Biochemist: The target is a bacterial four-helix bundle protein, and the site lies almost entirely on its helices.

Its sequence is: MSIREVRDFQDLIIWQRSFQLAEEIYRMTERFPKSEIYGMTSQLRRSAVSIPANIAEGYGRFSQKDYARFIGIALGSCTELETLLLLSVKVGITSASNADKSLTLARECKRMLRAIRFKLHANLQAGRQSSG

The starting design, an 83-residue minibinder, is: SSIFEGLSEDELHEVKLKSLMMQFFGLLARVLRKIDAEKSGKNKAEMLFIADQYVKAFFKAVAKGDLDAMRKVISDMAKEFFG

The two are predicted to dock like this:
């Protein structure tokens, strides 16, 4: 199995999960108060779509360094999304039960993005050491 | 090898659907960068609201498996933000 084949399989899984997460955020926020259209609704949706968008952008790059950078951006967006979800529940904009699926998906995406980033950084370090 | 081993109509449809989804989110990454570069907070909010409508339309098209609708959303969003 080539490095390309392993990357494509893991990228497909994380990308599919990130798409499911973005869909769920759009569904969940449709019930948010109208006063949040430019507030929490916008912030949650922006963070959520940024995850699959940055994975897709990085996937099209030929450089492992560039790809690792976009995975890092996606991970940051996923962490922001998790924080905003918890805040939305804490301040009463939504309920814990309404946010539960979104939180589960966000945490799964975060774990997978961390694993991908760790692997990419390890590959980049190995390349530097062998060249040196 | 046999060409008949390659693809069912359902498998081909699924490949096309996934390809269009990747195209949409790749375009959306460019849209989000354009919005982030906008200096006016009011213009950013308006651009995000417009992008939000395209994202909702795209999710609806995906749920229906409507490849032509997906292609139209991609084309319309590209025209909206990049002429």
């Amino acid at each position: 199995m080539s490095i390309r084949e392993v990357r494509d399989f893991q990228d497909l899984i994380i990308w599919q999960r990130s798409f499911q997460l973005a869909e769920e955020i759009y569904r969940m926020t449709e019930r948010f108060p109208k006063s949040e259209i430019y507030g929490m609704t916008s912030q949650l949706r922006r963070s959520a779509v940024s995850i699959p968008a940055n994975i897709a952008e990085g996937y099209g790059r030929f450089s492992q360094k560039d790809y690792a950078r976009f995975i890092g951006i996606a991970l940051g967006s996923c962490t922001e999304l998790e924080t905003l979800l918890l805040l939305s529940v804490k301040v009463g904009i939504t309920s814990a039960s309404n946010a539960d699926k979104s939180l589960t998906l966000a945490r799964e995406c975060k774990r997978m993005l961390r694993a991908i980033r760790f692997k990419l950084h390890a590959n980049l370090q190995a390349g530097r050491q062998s060249s040196g | 090898s046999s060409i008949f081993e390659g693809l069912s109509e359902d498998e081909l449809h699924e490949v096309k659907l996934k390809s269009l989804m990747m195209q949409f989110f790749g375009l959306l990454a460019r849209v989000l960068r354009k919005i982030d570069a906008e200096k006016s907070g009011k213009n950013k909010a308006e651009m995000l609201f417009i992008a939000d409508q395209y994202v909702k339309a795209f999710f609806k098209a995906v749920a229906k498996g409507d490849l032509d609708a997906m292609r139209k959303v991609i084309s319309d969003m590209a025209k909206e933000f990049f002429g």

How do they meet?

Structural biologist: All structures and binding outcomes here come from computation, not from measurement. The binder's first helix lies against the target's W15, F19, V49 and A53, with charge pairs to R46 and E57. Its second helix covers the target's F19 and Y26 and reaches R45.

Biochemist: What does L to F at position 32 of the binder do?

Structural biologist: That mutant scores below the starting design. In the first helix, leucine rests against the target's R46 and S50. Phenylalanine keeps R46 but trades S50 for V49, so the flat ring may fit this spot less well.

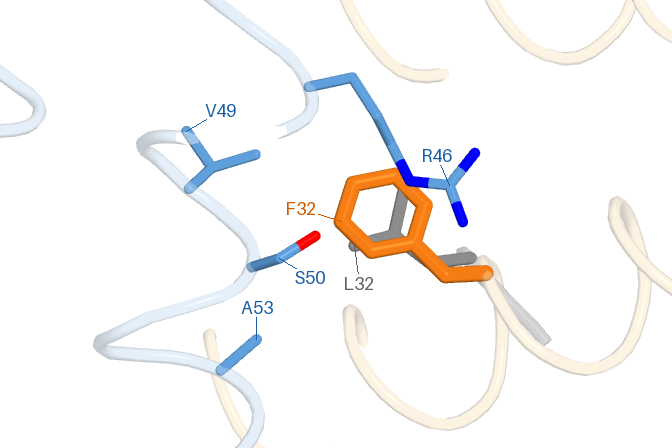
L to F at position 32 near target R46, V49 and S50, with the old side chain gray, the new one orange and target residues blue. The close-ups each come from a single predicted structure, whose polar contacts are dashed; the description keeps to bonds found in a majority of the models.

Biochemist: And F to L at position 25, in the same helix?

Structural biologist: It scores far below the start. Phenylalanine spans the target's W15, F19, P52 and A53, whereas leucine reaches only F19 and P52. The binder shifts, gaining some packing elsewhere but losing a salt bridge to target E57 and a hydrogen bond to target Y26. The cost seems to spread beyond the substituted position.

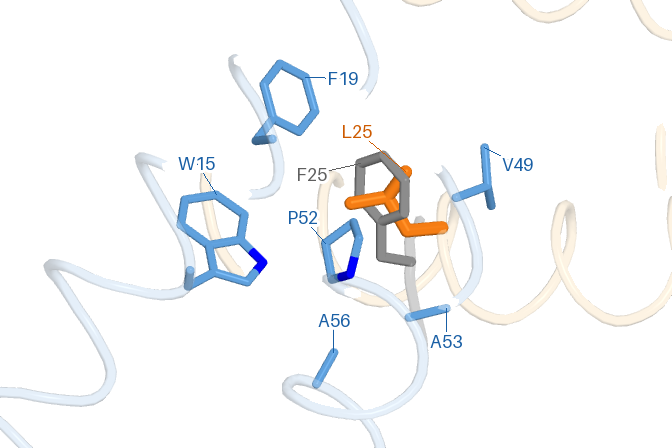
F to L at position 25, with target W15, F19, P52 and A53.

Biochemist: What about F to G at position 25, L to N at 32, F to Y at 49 and F to W at 59?

Structural biologist: Together they score far below the start. No reliable placement emerges, so the new contacts are unknown. All the original residues make nonpolar contact with the target, and removing that bulk at 25 and 32 may hurt, but no single substitution can be blamed.

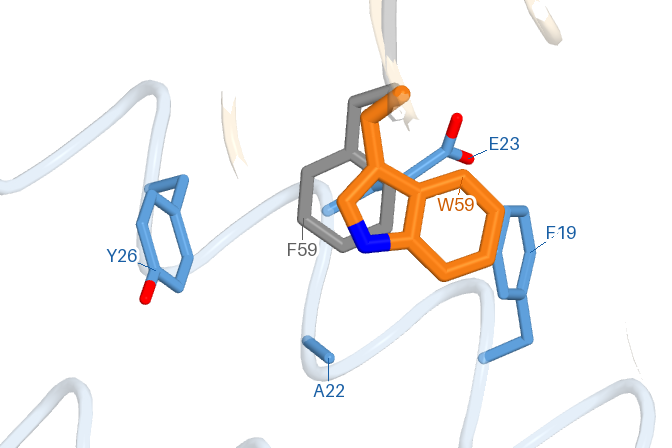
F to W at position 59, superimposed on the earlier pose, beside target F19, A22, E23 and Y26.

Biochemist: Suppose we take A to E at position 29, R to H at 33, F to Y at 49 and F to Y at 59?

Structural biologist: This mutant scores far below the start. Binder E29 brings a negative charge near target E57 just as position 33 loses its salt bridge there, plausibly an unfavorable pairing. Position 49 lets go of target Y38. The tyrosine at 59 hydrogen-bonds to the target backbone at F19 and E23 but leaves Y26.

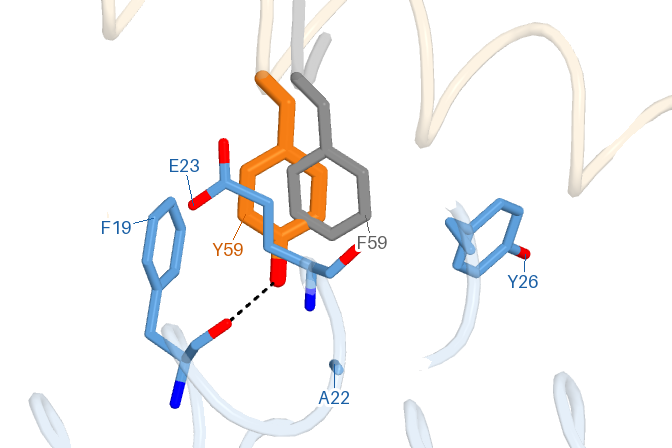
F to Y at position 59, facing target F19, A22, E23 and Y26.

Biochemist: How does R to N at position 33 fare alone?

Structural biologist: It scores below the start, which remains the running best. Arginine forms a salt bridge from the first helix to target E57. The shorter, neutral asparagine finds no lasting partner, which probably explains the drop.

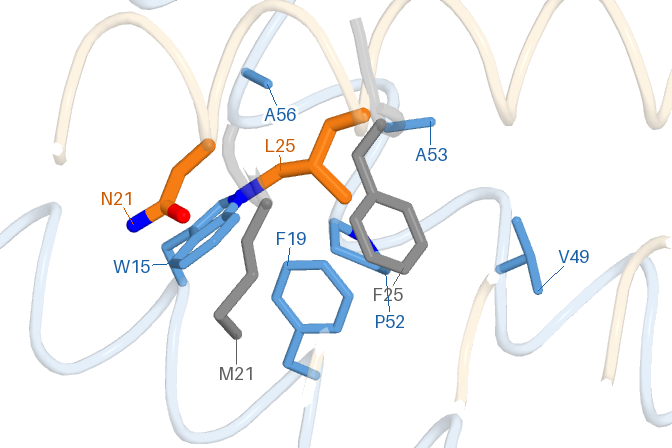
F to L at position 25 and M to N at 21, near target W15, F19 and P52.

Biochemist: And M to N at position 21, F to L at 25, D to M at 36 and D to N at 52?

Structural biologist: That combination scores far below the start, and its position on the target is uncertain. It reduces the nonpolar surface offered to target W15 and F19 and removes the charges that pair with target R46 and R45. Either loss could matter.

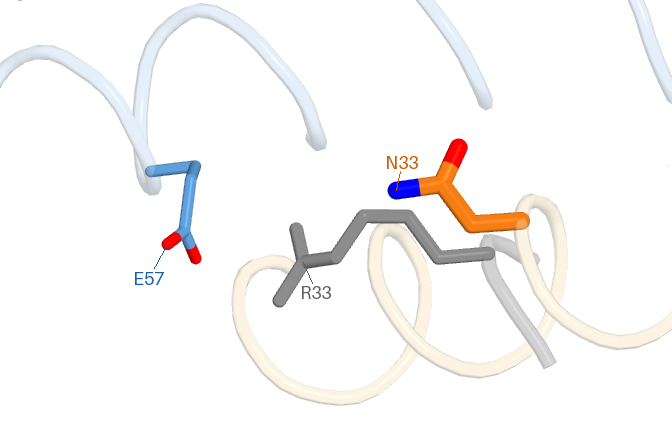
R to N at position 33, opposite target E57.

Biochemist: What happens with F to L at position 59?

Structural biologist: It scores above the start and becomes the running best. From the second helix, phenylalanine touches target F19, A22, E23 and Y26, while leucine keeps just F19 and Y26. Perhaps the smaller side chain settles more easily against those rings, though the contacts alone do not explain the gain.

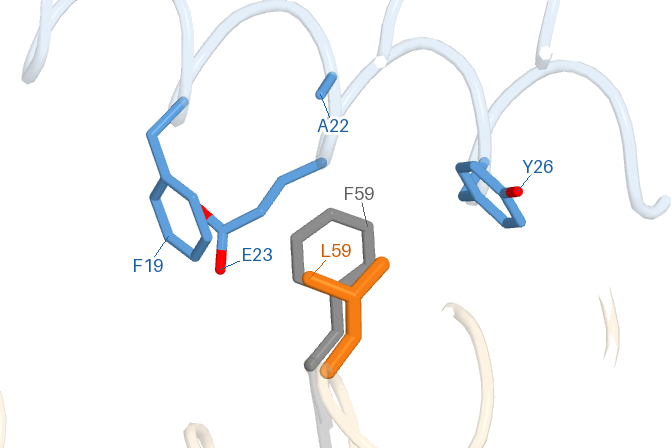
F to L at position 59, with target F19, A22, E23 and Y26.

Biochemist: On that background, what of M to K at position 21, M to F at 22 and F to S at 25?

Structural biologist: The mutant scores above the running best, and all three first-helix substitutions carry forward. Lysine lies against target W15 and F19 as methionine does, presumably through its hydrocarbon stem. Binder F22 retains target W15, A56 and Y59 and adds M1. Serine exchanges the ring's broad packing for a hydrogen bond to target W15, and binder F58 now reaches target F19. The credit belongs to the set.

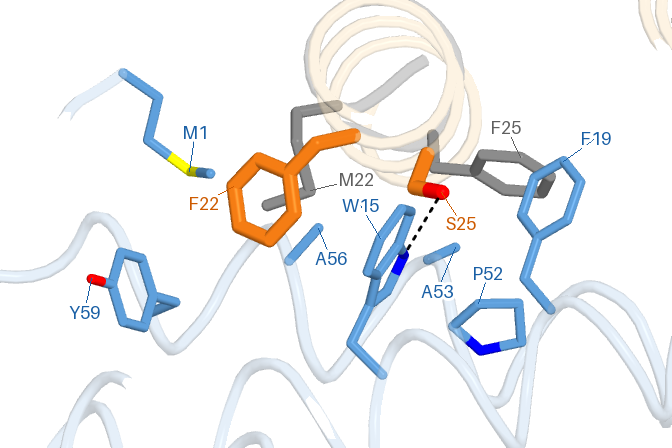
F to S at position 25 and M to F at 22, among target W15, F19, A56 and Y59.

Biochemist: How about K to R at position 21, D to K at 36 and V to I at 55?

Structural biologist: They score below the running best. Arginine preserves the contacts with target W15 and F19, and isoleucine adds target V49 to Y26. Position 36 has no stable contact before or after, so the contacts offer no clear explanation.

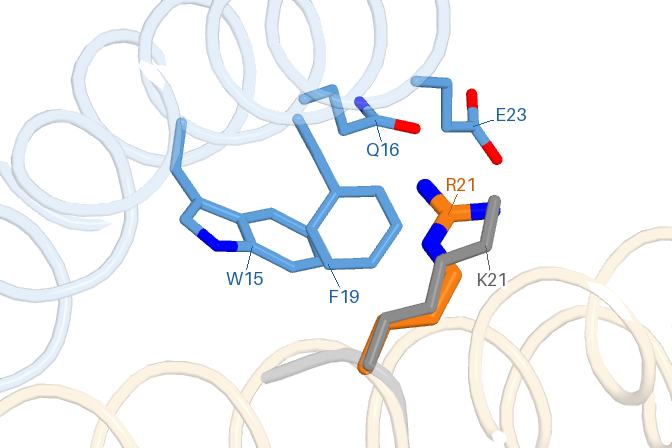
K to R at position 21, beside target W15, Q16, F19 and E23.

Biochemist: And F to W at position 4, S to G at 25 and D to E at 36?

Structural biologist: That scores far below the running best. Neither position 4, in a loop, nor 36 holds steadily to the target in either version. Glycine loses the hydrogen bond to target W15 and only grazes A53 and A56. It may also loosen the helix, making it a likely but unproven cause.

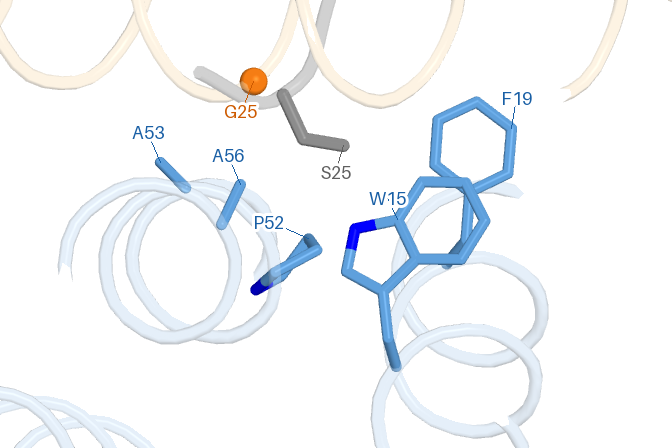
S to G at position 25, with target W15, A53 and A56.

Biochemist: In the second helix, what do D to W at position 52, F to L at 58 and L to R at 59 give?

Structural biologist: A mutant that scores far below the running best, with no dependable bound arrangement. Tryptophan cannot reproduce the aspartate's salt bridge to target R45, and the hydrogen bond to Y26 is probably lost too. Arginine introduces charge where leucine meets the target's F19 and Y26 rings, another possible cost.

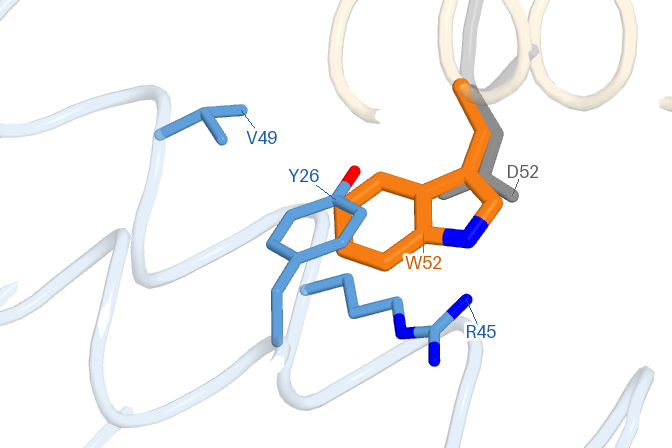
D to W at position 52, overlaid on the earlier pose, near target Y26, R45 and V49.

Biochemist: What about L to W at position 28?

Structural biologist: Tryptophan scores far below the running best. Both side chains reach from the first helix to target V49 and A53, so the partners do not explain it. The large ring may simply be a poor shape for the space.

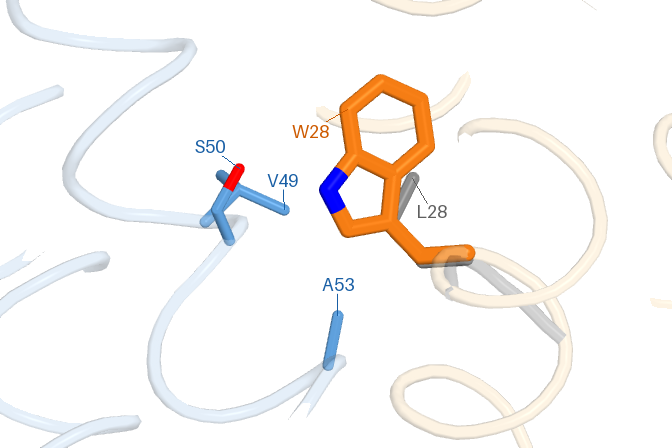
L to W at position 28, against target V49, S50 and A53.

Biochemist: Take K to E at position 18, G to A at 26, R to A at 33 and L to D at 48. What follows?

Structural biologist: This set scores above the running best and replaces it. Binder E18 turns a glancing contact into a hydrogen bond with target Q16. Binder A26 sits against target A56, which glycine only brushes, and may steady the helix. Binder D48 replaces packing against target R46 with a salt bridge. Position 33 loses its bridge to target E57, but also its closeness to the like-charged target R61. The individual effects cannot be separated.

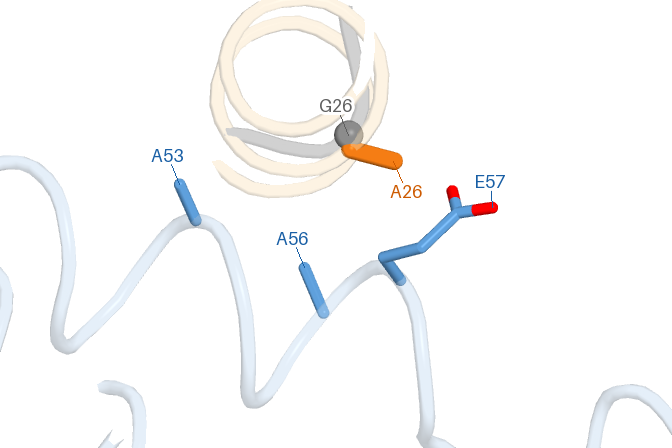
G to A at position 26, next to target A53, A56 and E57.

Biochemist: From there, how do F to M at position 22, S to N at 25 and L to A at 32 compare?

Structural biologist: They score far below the running best. Asparagine keeps the hydrogen bond to target W15 and adds packing, but methionine gives up target Y59, and alanine falls short of target R46 and S50. Those losses may outweigh any gain, or asparagine itself may fit poorly.

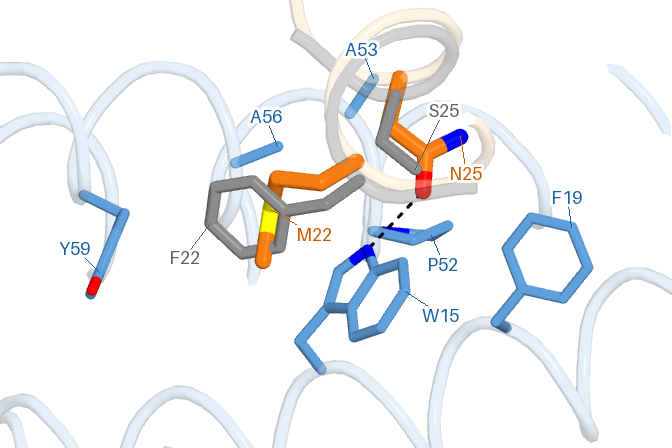
S to N at position 25 and F to M at 22, with target W15, F19, A56 and Y59.

Biochemist: And L to Q at position 28?

Structural biologist: Glutamine scores far below the running best, and the predictions settle on no trustworthy pose. Leucine covers target V49 and A53, whose side chains offer an amide no hydrogen bonds. Together with the tryptophan result, this suggests that both size and nonpolar character matter.

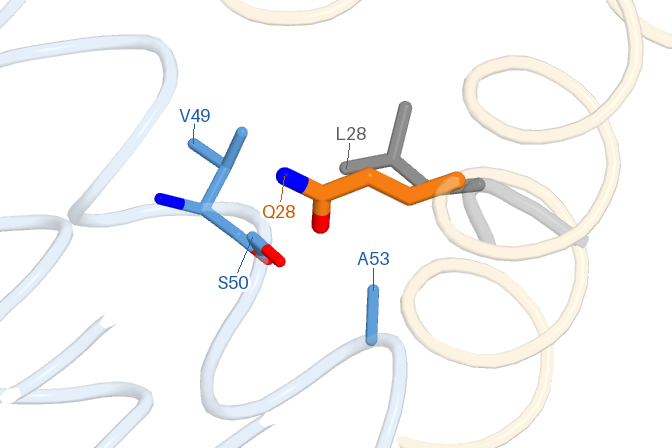
L to Q at position 28, placed on the earlier pose, by target V49, S50 and A53.

Biochemist: What comes of F to V at position 22, A to N at 29, D to S at 48 and V to Y at 62?

Structural biologist: The combination scores far below the running best, without a credible placement. Valine offers target W15, A56 and Y59 less surface, and serine cannot form the salt bridge to target R46. Larger residues at 29, near target A53, and 62, near target E23, might add crowding.

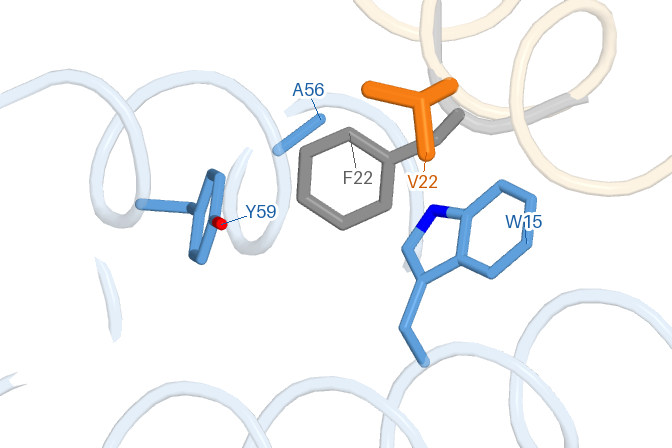
F to V at position 22, mapped onto the earlier pose, with target W15, A56 and Y59.

Biochemist: Which design is best overall?

Structural biologist: The one carrying E18, K21, F22, S25, A26, A33, D48 and L59. It scores far above the start, and its interface is predicted with confidence.

Its sequence is: SSIFEGLSEDELHEVKLESLKFQFSALLARVLAKIDAEKSGKNKAEMDFIADQYVKAFLKAVAKGDLDAMRKVISDMAKEFFG

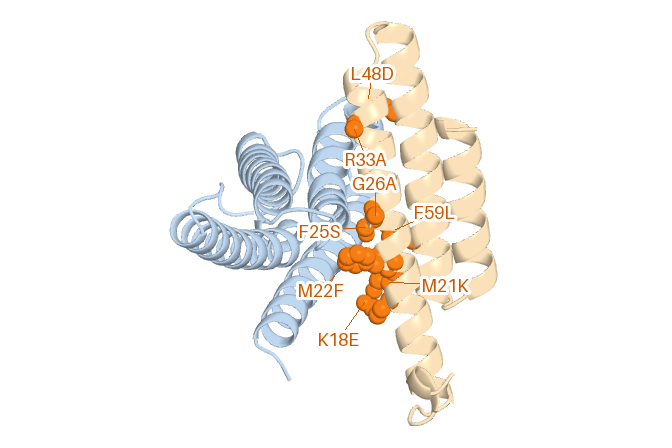
The final complex, with the target pale blue, the binder pale orange and side chains that differ from the start as orange spheres.

Biochemist: So what does this target want from a binder?

Structural biologist: The predictions favor moderately sized nonpolar side chains at the core. Single substitutions support leucine at 28 against target V49 and A53, at 32 against R46 and S50, and at 59 against F19 and Y26. Around target W15, they favor binder K21, F22 and S25 as a group, combining packing with a hydrogen bond.

Charged partners surround that core, though none is tested alone: binder D36 and D48 meet target R46, binder D52 meets target R45 and Y26, binder R30 meets target E57, and binder E18 meets target Q16.

The predictions disfavor tryptophan or glutamine at 28, phenylalanine at 32 and, in the starting background, leucine at 25 or asparagine at 33. More tentatively, they argue against glycine at 25, an acid at 29 and losing the charge at 52.